# Mutation by Mutation at a Mixed Greasy and Charged Protein Surface

How does a small protein hold on to a surface that is greasy in one place and charged in another? Nonpolar side chains suit the greasy parts, while charged parts call for partners of opposite sign. Exposed backbone adds a third demand, because it can be met by hydrogen bonds. A binder has to answer all three at once.

The target is an HNH endonuclease signature motif containing protein from Streptomyces, and the sequence here may be one domain of it. The binder is a 78-residue minibinder.

Target sequence: MSTLPARFWAKVAQEQPSGCWIWTAGLSPDGYGKFSSGGRYVRAHRLAYSTLIGPIPPGLHLDHLCRVRRCVNPAHLEPVTHRENILRGATLPAANAAKTHCPQGHAYDEANTHREPDGRRRCRICQRATKAASRARRRAARAAAA

Starting binder sequence: DEEEREEEEKRYFVAIQYTVESMRQNSGPEPYSIRSLKNALRILKRMKKYHNLTGDLLTAWDEAYQMAKDELEKKENQ

Nothing here was measured in a lab: the structures are computed, and each effect is judged by how a structure prediction model scores the interface.

On the target, W9, L52, I53 and A75 offer nonpolar surface. D63 and E78 are negative, while R67 and R88 are positive. The binder meets them with two helices. Helix 1 lies near W9, Q14 and W21, and helix 2 runs past L65, E78 and I53. Each step below changes the current lead, meaning the best design so far.

## 1. Positions 8 and 11, helix 1

What happens when helix 1 swaps a negative side chain for a positive one and a positive one for a flexible nonpolar one, with E8→R + R11→M?

The pair comes out ahead in the prediction, and both mutations carry forward into the current lead. Position 8 touches the target's T3 before and after, and position 11 keeps its contact with W9, while the binder shifts in its placement. The contact partners do not explain the gain. Because the mutations arrive together, neither can be credited alone.

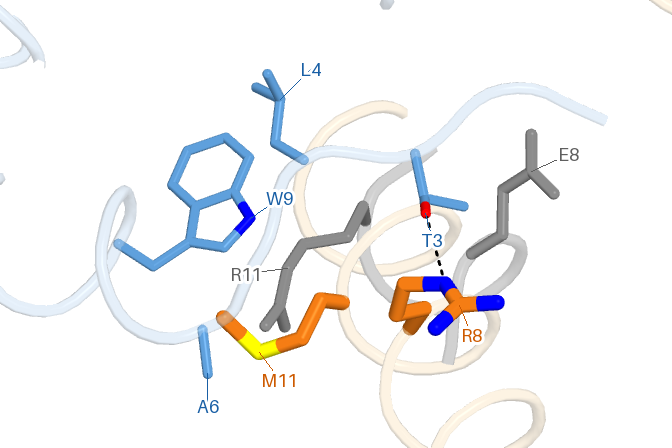
Close-up of E8→R + R11→M near target residues T3, L4, A6 and W9, with old side chains gray, new ones orange and the target's residues blue. Only one of the repeated predictions is pictured each time, with dashes for its possible hydrogen bonds; only those that persist from model to model count as bonds in the text.

## 2. Position 43, helix 2

Can a nonpolar side chain in helix 2 give way to a negative one, I43→E?

This mutation is predicted to diminish binding greatly, so the current lead stays. In the lead, I43 rests against the target's Y49, I53 and A75. With glutamate, the model no longer settles on a placement it trusts, so no new contacts can be read. A likely reason is that a charged side chain is poorly suited to this largely nonpolar spot.

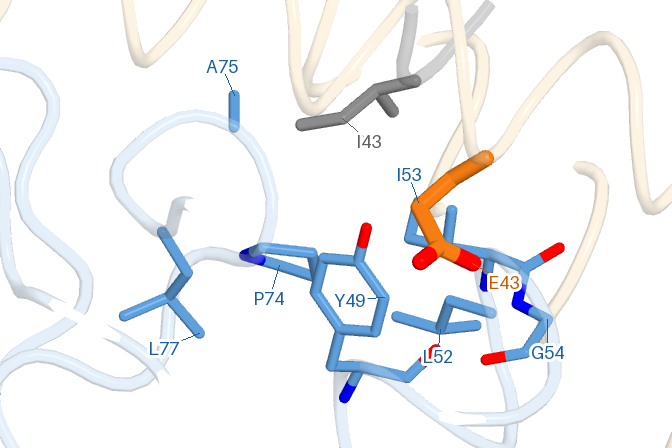
Close-up of I43→E near target residues Y49, L52, I53, G54, P74, A75 and L77.

## 3. Position 11, helix 1

The lead now has methionine at position 11. Would a rigid aromatic ring serve there instead, with M11→F?

Predicted affinity decreases, and M11 is kept. Phenylalanine still touches the target's W9, and the binder's Y12 even gains a hydrogen bond to the backbone of S2, as the whole binder shifts. The listed contacts do not account for the loss. An extra hydrogen bond nearby does not guarantee a better prediction.

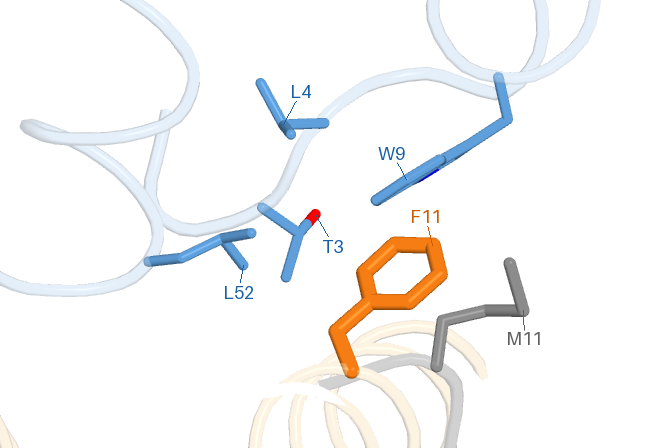
Close-up of M11→F near target residues T3, L4, W9 and L52.

## 4. Positions 19 and 35, one on each helix

What if a small polar side chain becomes nonpolar and an arginine becomes a large aromatic, T19→V + R35→W?

The pair is predicted to be very harmful, and the current lead is unchanged. Before the change, T19 touches the target's A75. R35 forms salt bridges with D63 and E78 and lies along L65 and R88. Afterward the model has no reliable placement for the binder. Tryptophan cannot replace arginine's positive charge, which may matter here, but this step cannot separate the two mutations.

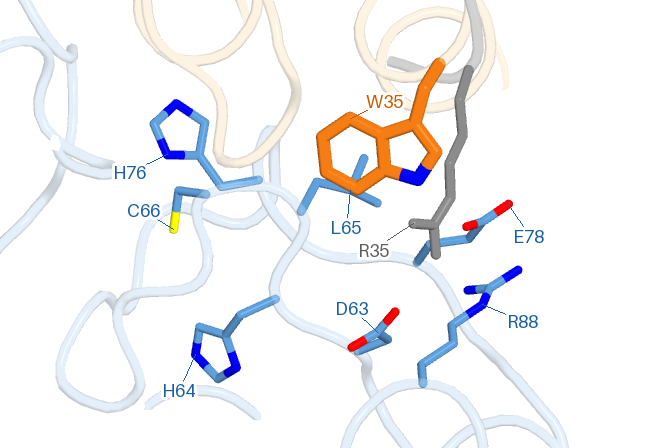
Close-up of R35→W near target residues D63, H64, L65, C66, H76, E78 and R88.

## 5. Position 35, helix 2

What does the arginine contribute by itself, if it is cut back to a small side chain with R35→A?

Predicted affinity is far lower, and R35 stays in the lead. Alanine has neither the charge to pair with the target's D63 and E78 nor the length to cover L65, and again the model finds no placement it trusts. This single mutation shows that losing R35 is enough to do large predicted damage. The lost salt bridges are the likeliest reason, even though R35 also sits near the like-charged R88.

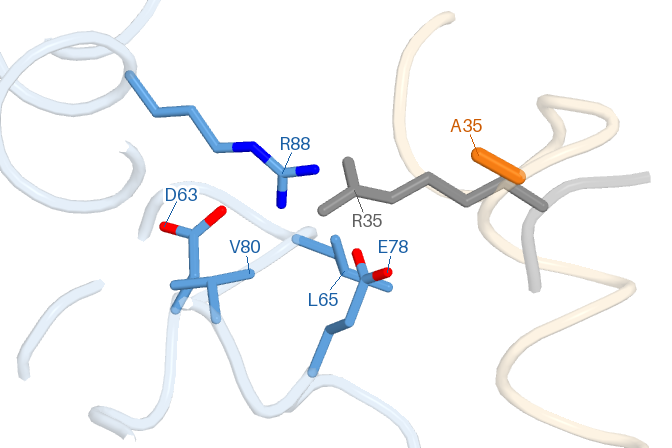
Close-up of R35→A near target residues D63, L65, E78, V80 and R88.

## 6. Position 11, helix 1

Position 11 has carried a charged, a flexible nonpolar and an aromatic side chain. What about a neutral polar one, M11→Q?

It is predicted to boost binding by a large margin, and Q11 joins the current lead. Methionine touches only the target's W9. Glutamine keeps that contact, adds T3 and L4, and makes a hydrogen bond to the backbone of L4. The binder shifts too: V14 now rests on W21, Y18 hydrogen-bonds to Q14, and R42 reaches P79. Glutamine's ability to pair with backbone while still lying on W9 probably helps, though the shift may contribute as well.

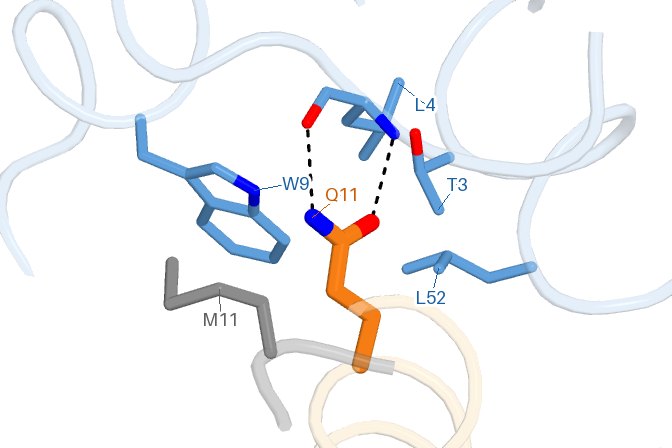
Close-up of M11→Q near target residues T3, L4, W9 and L52.

## 7. Position 51, the loop after helix 2

Can a histidine in this loop be traded for a purely nonpolar side chain, H51→L?

The mutation comes out far behind in the prediction, and H51 remains. Histidine hydrogen-bonds to the backbone of the target's L52 and I53 while resting on L52. Leucine could suit the nonpolar contact, but its side chain cannot form those hydrogen bonds. That loss plausibly explains the result, although the model gives no trustworthy placement to inspect.

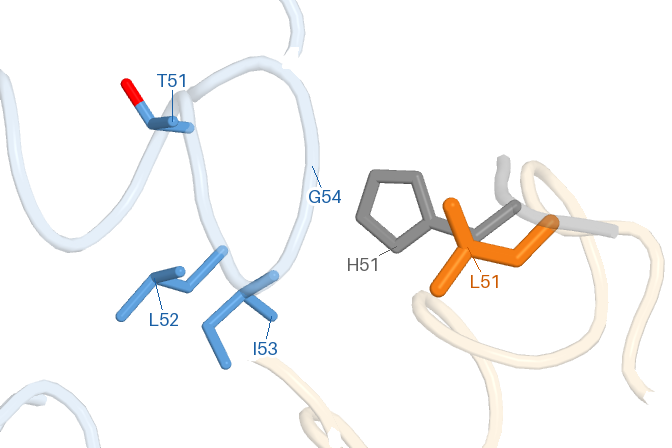
Close-up of H51→L near target residues T51, L52, I53 and G54.

## 8. Position 36, helix 2

Does it matter if a small polar side chain becomes a nonpolar one at S36→V?

The mutation is predicted to be harmless, with no real gain, so the current lead stands. Serine only grazes the target's L65, and valine holds no lasting contact with the target. With so little contact on either side of the change, a flat result is unsurprising.

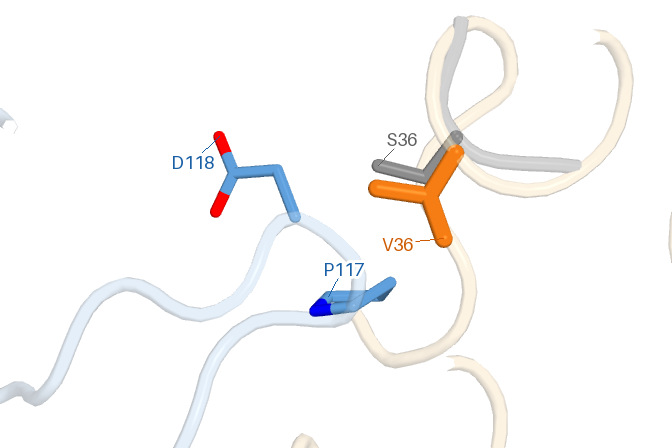
Close-up of S36→V, with target residues P117 and D118 drawn.

## 9. Positions 12 and 19, helix 1

What follows when helix 1 loses an aromatic ring and gains a branched nonpolar side chain, Y12→L + T19→I?

Predicted affinity is lower, and neither mutation is kept. Y12 has only light contact with the target's S2, T51 and L52, while L12 rests more firmly on L52. Position 19 merely grazes A75 in both versions, and the binder's Q25 gains a contact with P17. The contacts therefore do not explain the drop, and this pair cannot say which mutation causes it.

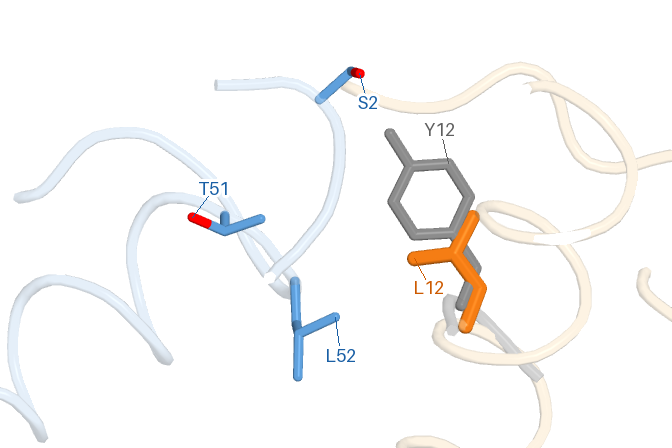
Close-up of Y12→L near target residues S2, T51 and L52.

## 10. Position 8, helix 1

Does position 8 need its positive charge, or will an aromatic side chain do, R8→F?

Binding is predicted to be about the same, and the lead keeps R8. Arginine touches the target's S2 and T3; phenylalanine touches M1 and T3. Y12 also gains hydrogen bonds to the backbone of S2 and T51 and a contact with L52, yet the prediction does not improve. The charge at position 8 seems dispensable.

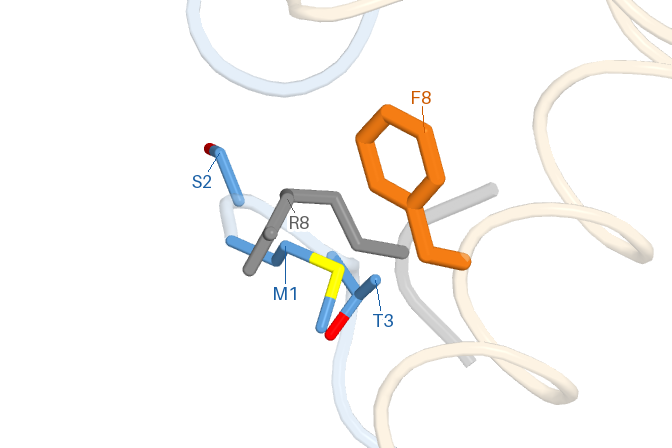
Close-up of R8→F near target residues M1, S2 and T3.

## 11. Position 43, helix 2

Glutamate brought a charge to position 43. Would a side chain that is polar but neutral fare differently, I43→Q?

Predicted affinity again decreases sharply, and I43 stays. Glutamine touches the target's Y49 and I53 and gains a hydrogen bond to the backbone of P74, but contact with A75 is gone, and R42 loses P79. The new hydrogen bond evidently does not make up for what is lost. With both polar replacements failing in the prediction, the spot seems to need a nonpolar side chain.

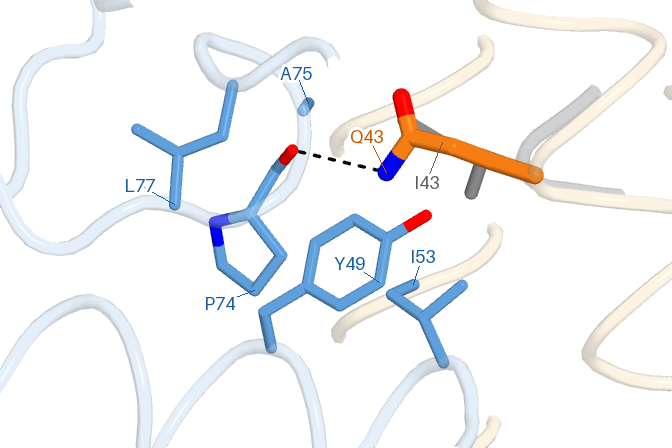
Close-up of I43→Q near target residues Y49, I53, P74, A75 and L77.

## 12. Position 22, helix 1

Can a small side chain be enlarged to cover more of the target, S22→F?

The prediction hardly moves, so S22 is retained. Serine lightly touches the target's A75 and H76, whereas phenylalanine rests on both and on L65, and Y12 gains contact with L52. More contact is not the same as better predicted binding, and the contacts do not show what offsets it.

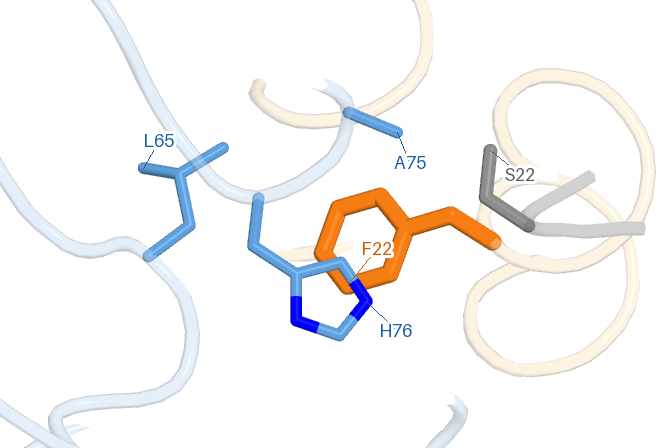
Close-up of S22→F near target residues L65, A75 and H76.

## 13. Positions 14 and 32, helix 1 and a loop

What do two conservative changes do, one adding a little nonpolar bulk and one removing a hydroxyl, V14→I + Y32→F?

Together they are predicted to be neutral, and the current lead holds. Position 14 lies against the target's W21 with either side chain, and position 32 has no lasting target contact before or after. The unchanged contacts fit the unchanged prediction.

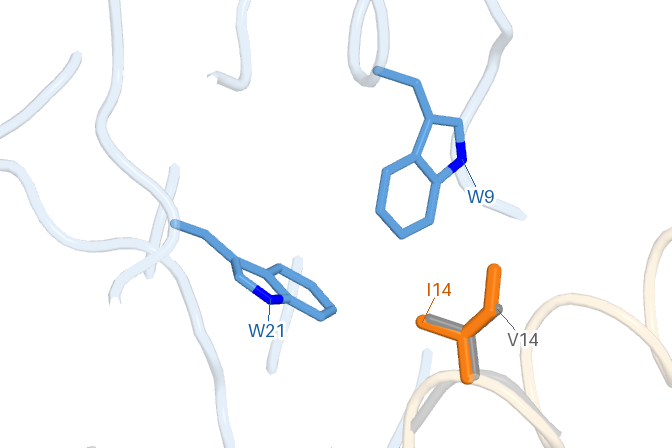
Close-up of V14→I near target residues W9 and W21.

## 14. Positions 29 and 32, the loop between the helices

What if the loop trades a proline for a small polar side chain, again alongside the lost hydroxyl, P29→S + Y32→F?

Predicted affinity stays level, and the lead is not replaced. P29 rests on the target's L65, a contact that S29 gives up, while position 32 remains clear of the target. At least in this pairing, the proline's contact appears to add little.

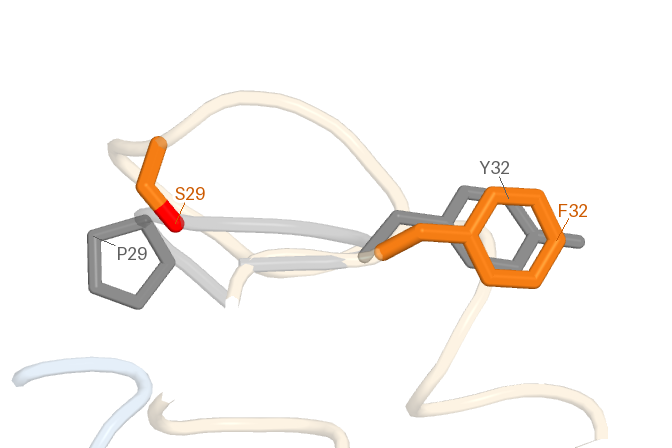
Close-up of P29→S + Y32→F, with no target residue close enough to be drawn.

## 15. Position 19, helix 1

Position 19 has so far changed only in company. What does T19→I do alone?

It is predicted to be harmful, and T19 stays. Both threonine and isoleucine only brush the target's A75, so the contacts offer no explanation. The result does show that T19→I is enough to lower the prediction without Y12→L. What Y12→L does alone remains unknown.

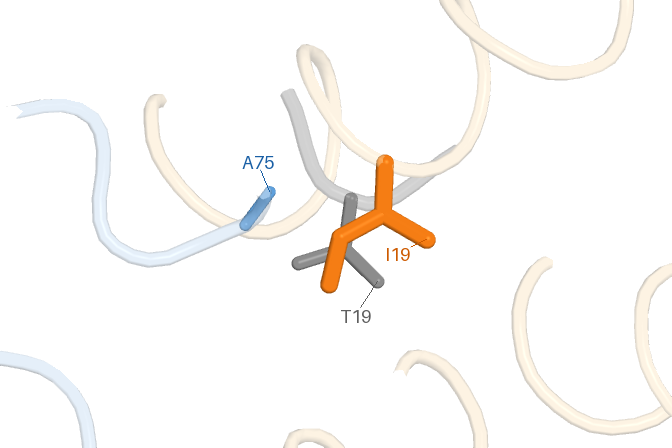
Close-up of T19→I near target residue A75.

## 16. Position 8, helix 1

Would a neutral polar side chain at position 8 change anything, R8→Q?

The outcome is predicted to be essentially unchanged, so R8 remains. Glutamine touches the target's S2 and T3 just as arginine does, and the binder's E4 gains a hydrogen bond to S2. As with phenylalanine, losing the positive charge costs nothing noticeable in the prediction.

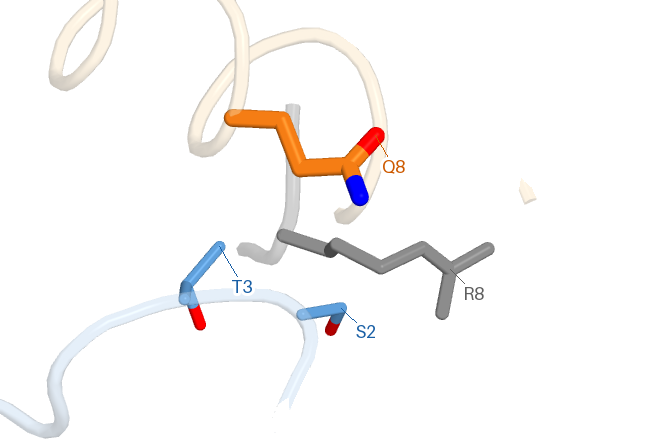
Close-up of R8→Q near target residues S2 and T3.

## The best design and what this target wants

The best design overall is the lead set in step 6. It differs from the start by E8→R and R11→Q, and its predicted affinity is far higher.

Final binder sequence: DEEEREEREKQYFVAIQYTVESMRQNSGPEPYSIRSLKNALRILKRMKKYHNLTGDLLTAWDEAYQMAKDELEKKENQ

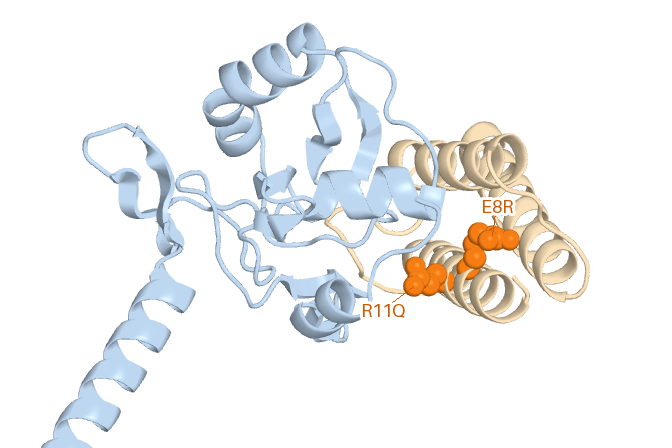
The whole final complex, with the target pale blue, the binder pale orange and the side chains that differ from the start shown as orange spheres.

The predictions favor keeping three binder positions intact. Position 35 wants arginine, whose positive charge faces the target's D63 and E78; alanine alone is very costly. Position 43 wants a nonpolar side chain such as isoleucine against I53 and A75; avoid glutamate and glutamine. Position 51 wants histidine, which can bond to the backbone of L52 and I53; avoid leucine.

Position 11 is where the predictions reward change. They favor glutamine, which lies on W9 and bonds to the backbone of L4, over methionine, and methionine over phenylalanine.

Other positions are more forgiving. Position 8 accepts arginine, phenylalanine or glutamine about equally, and positions 22 and 36 tolerate the single changes tried. Positions 14, 29 and 32 look tolerant too, though they were changed only in pairs. At position 19, threonine is the safer choice over isoleucine, for reasons the contacts do not reveal.

The broader lesson is to match each part of the surface: positive charge near D63 and E78, nonpolar bulk near I53, and hydrogen-bonding side chains where backbone is exposed. Added contacts or hydrogen bonds alone are no guarantee, as steps 3, 11 and 12 show. Whether any of these designs truly binds remains unknown.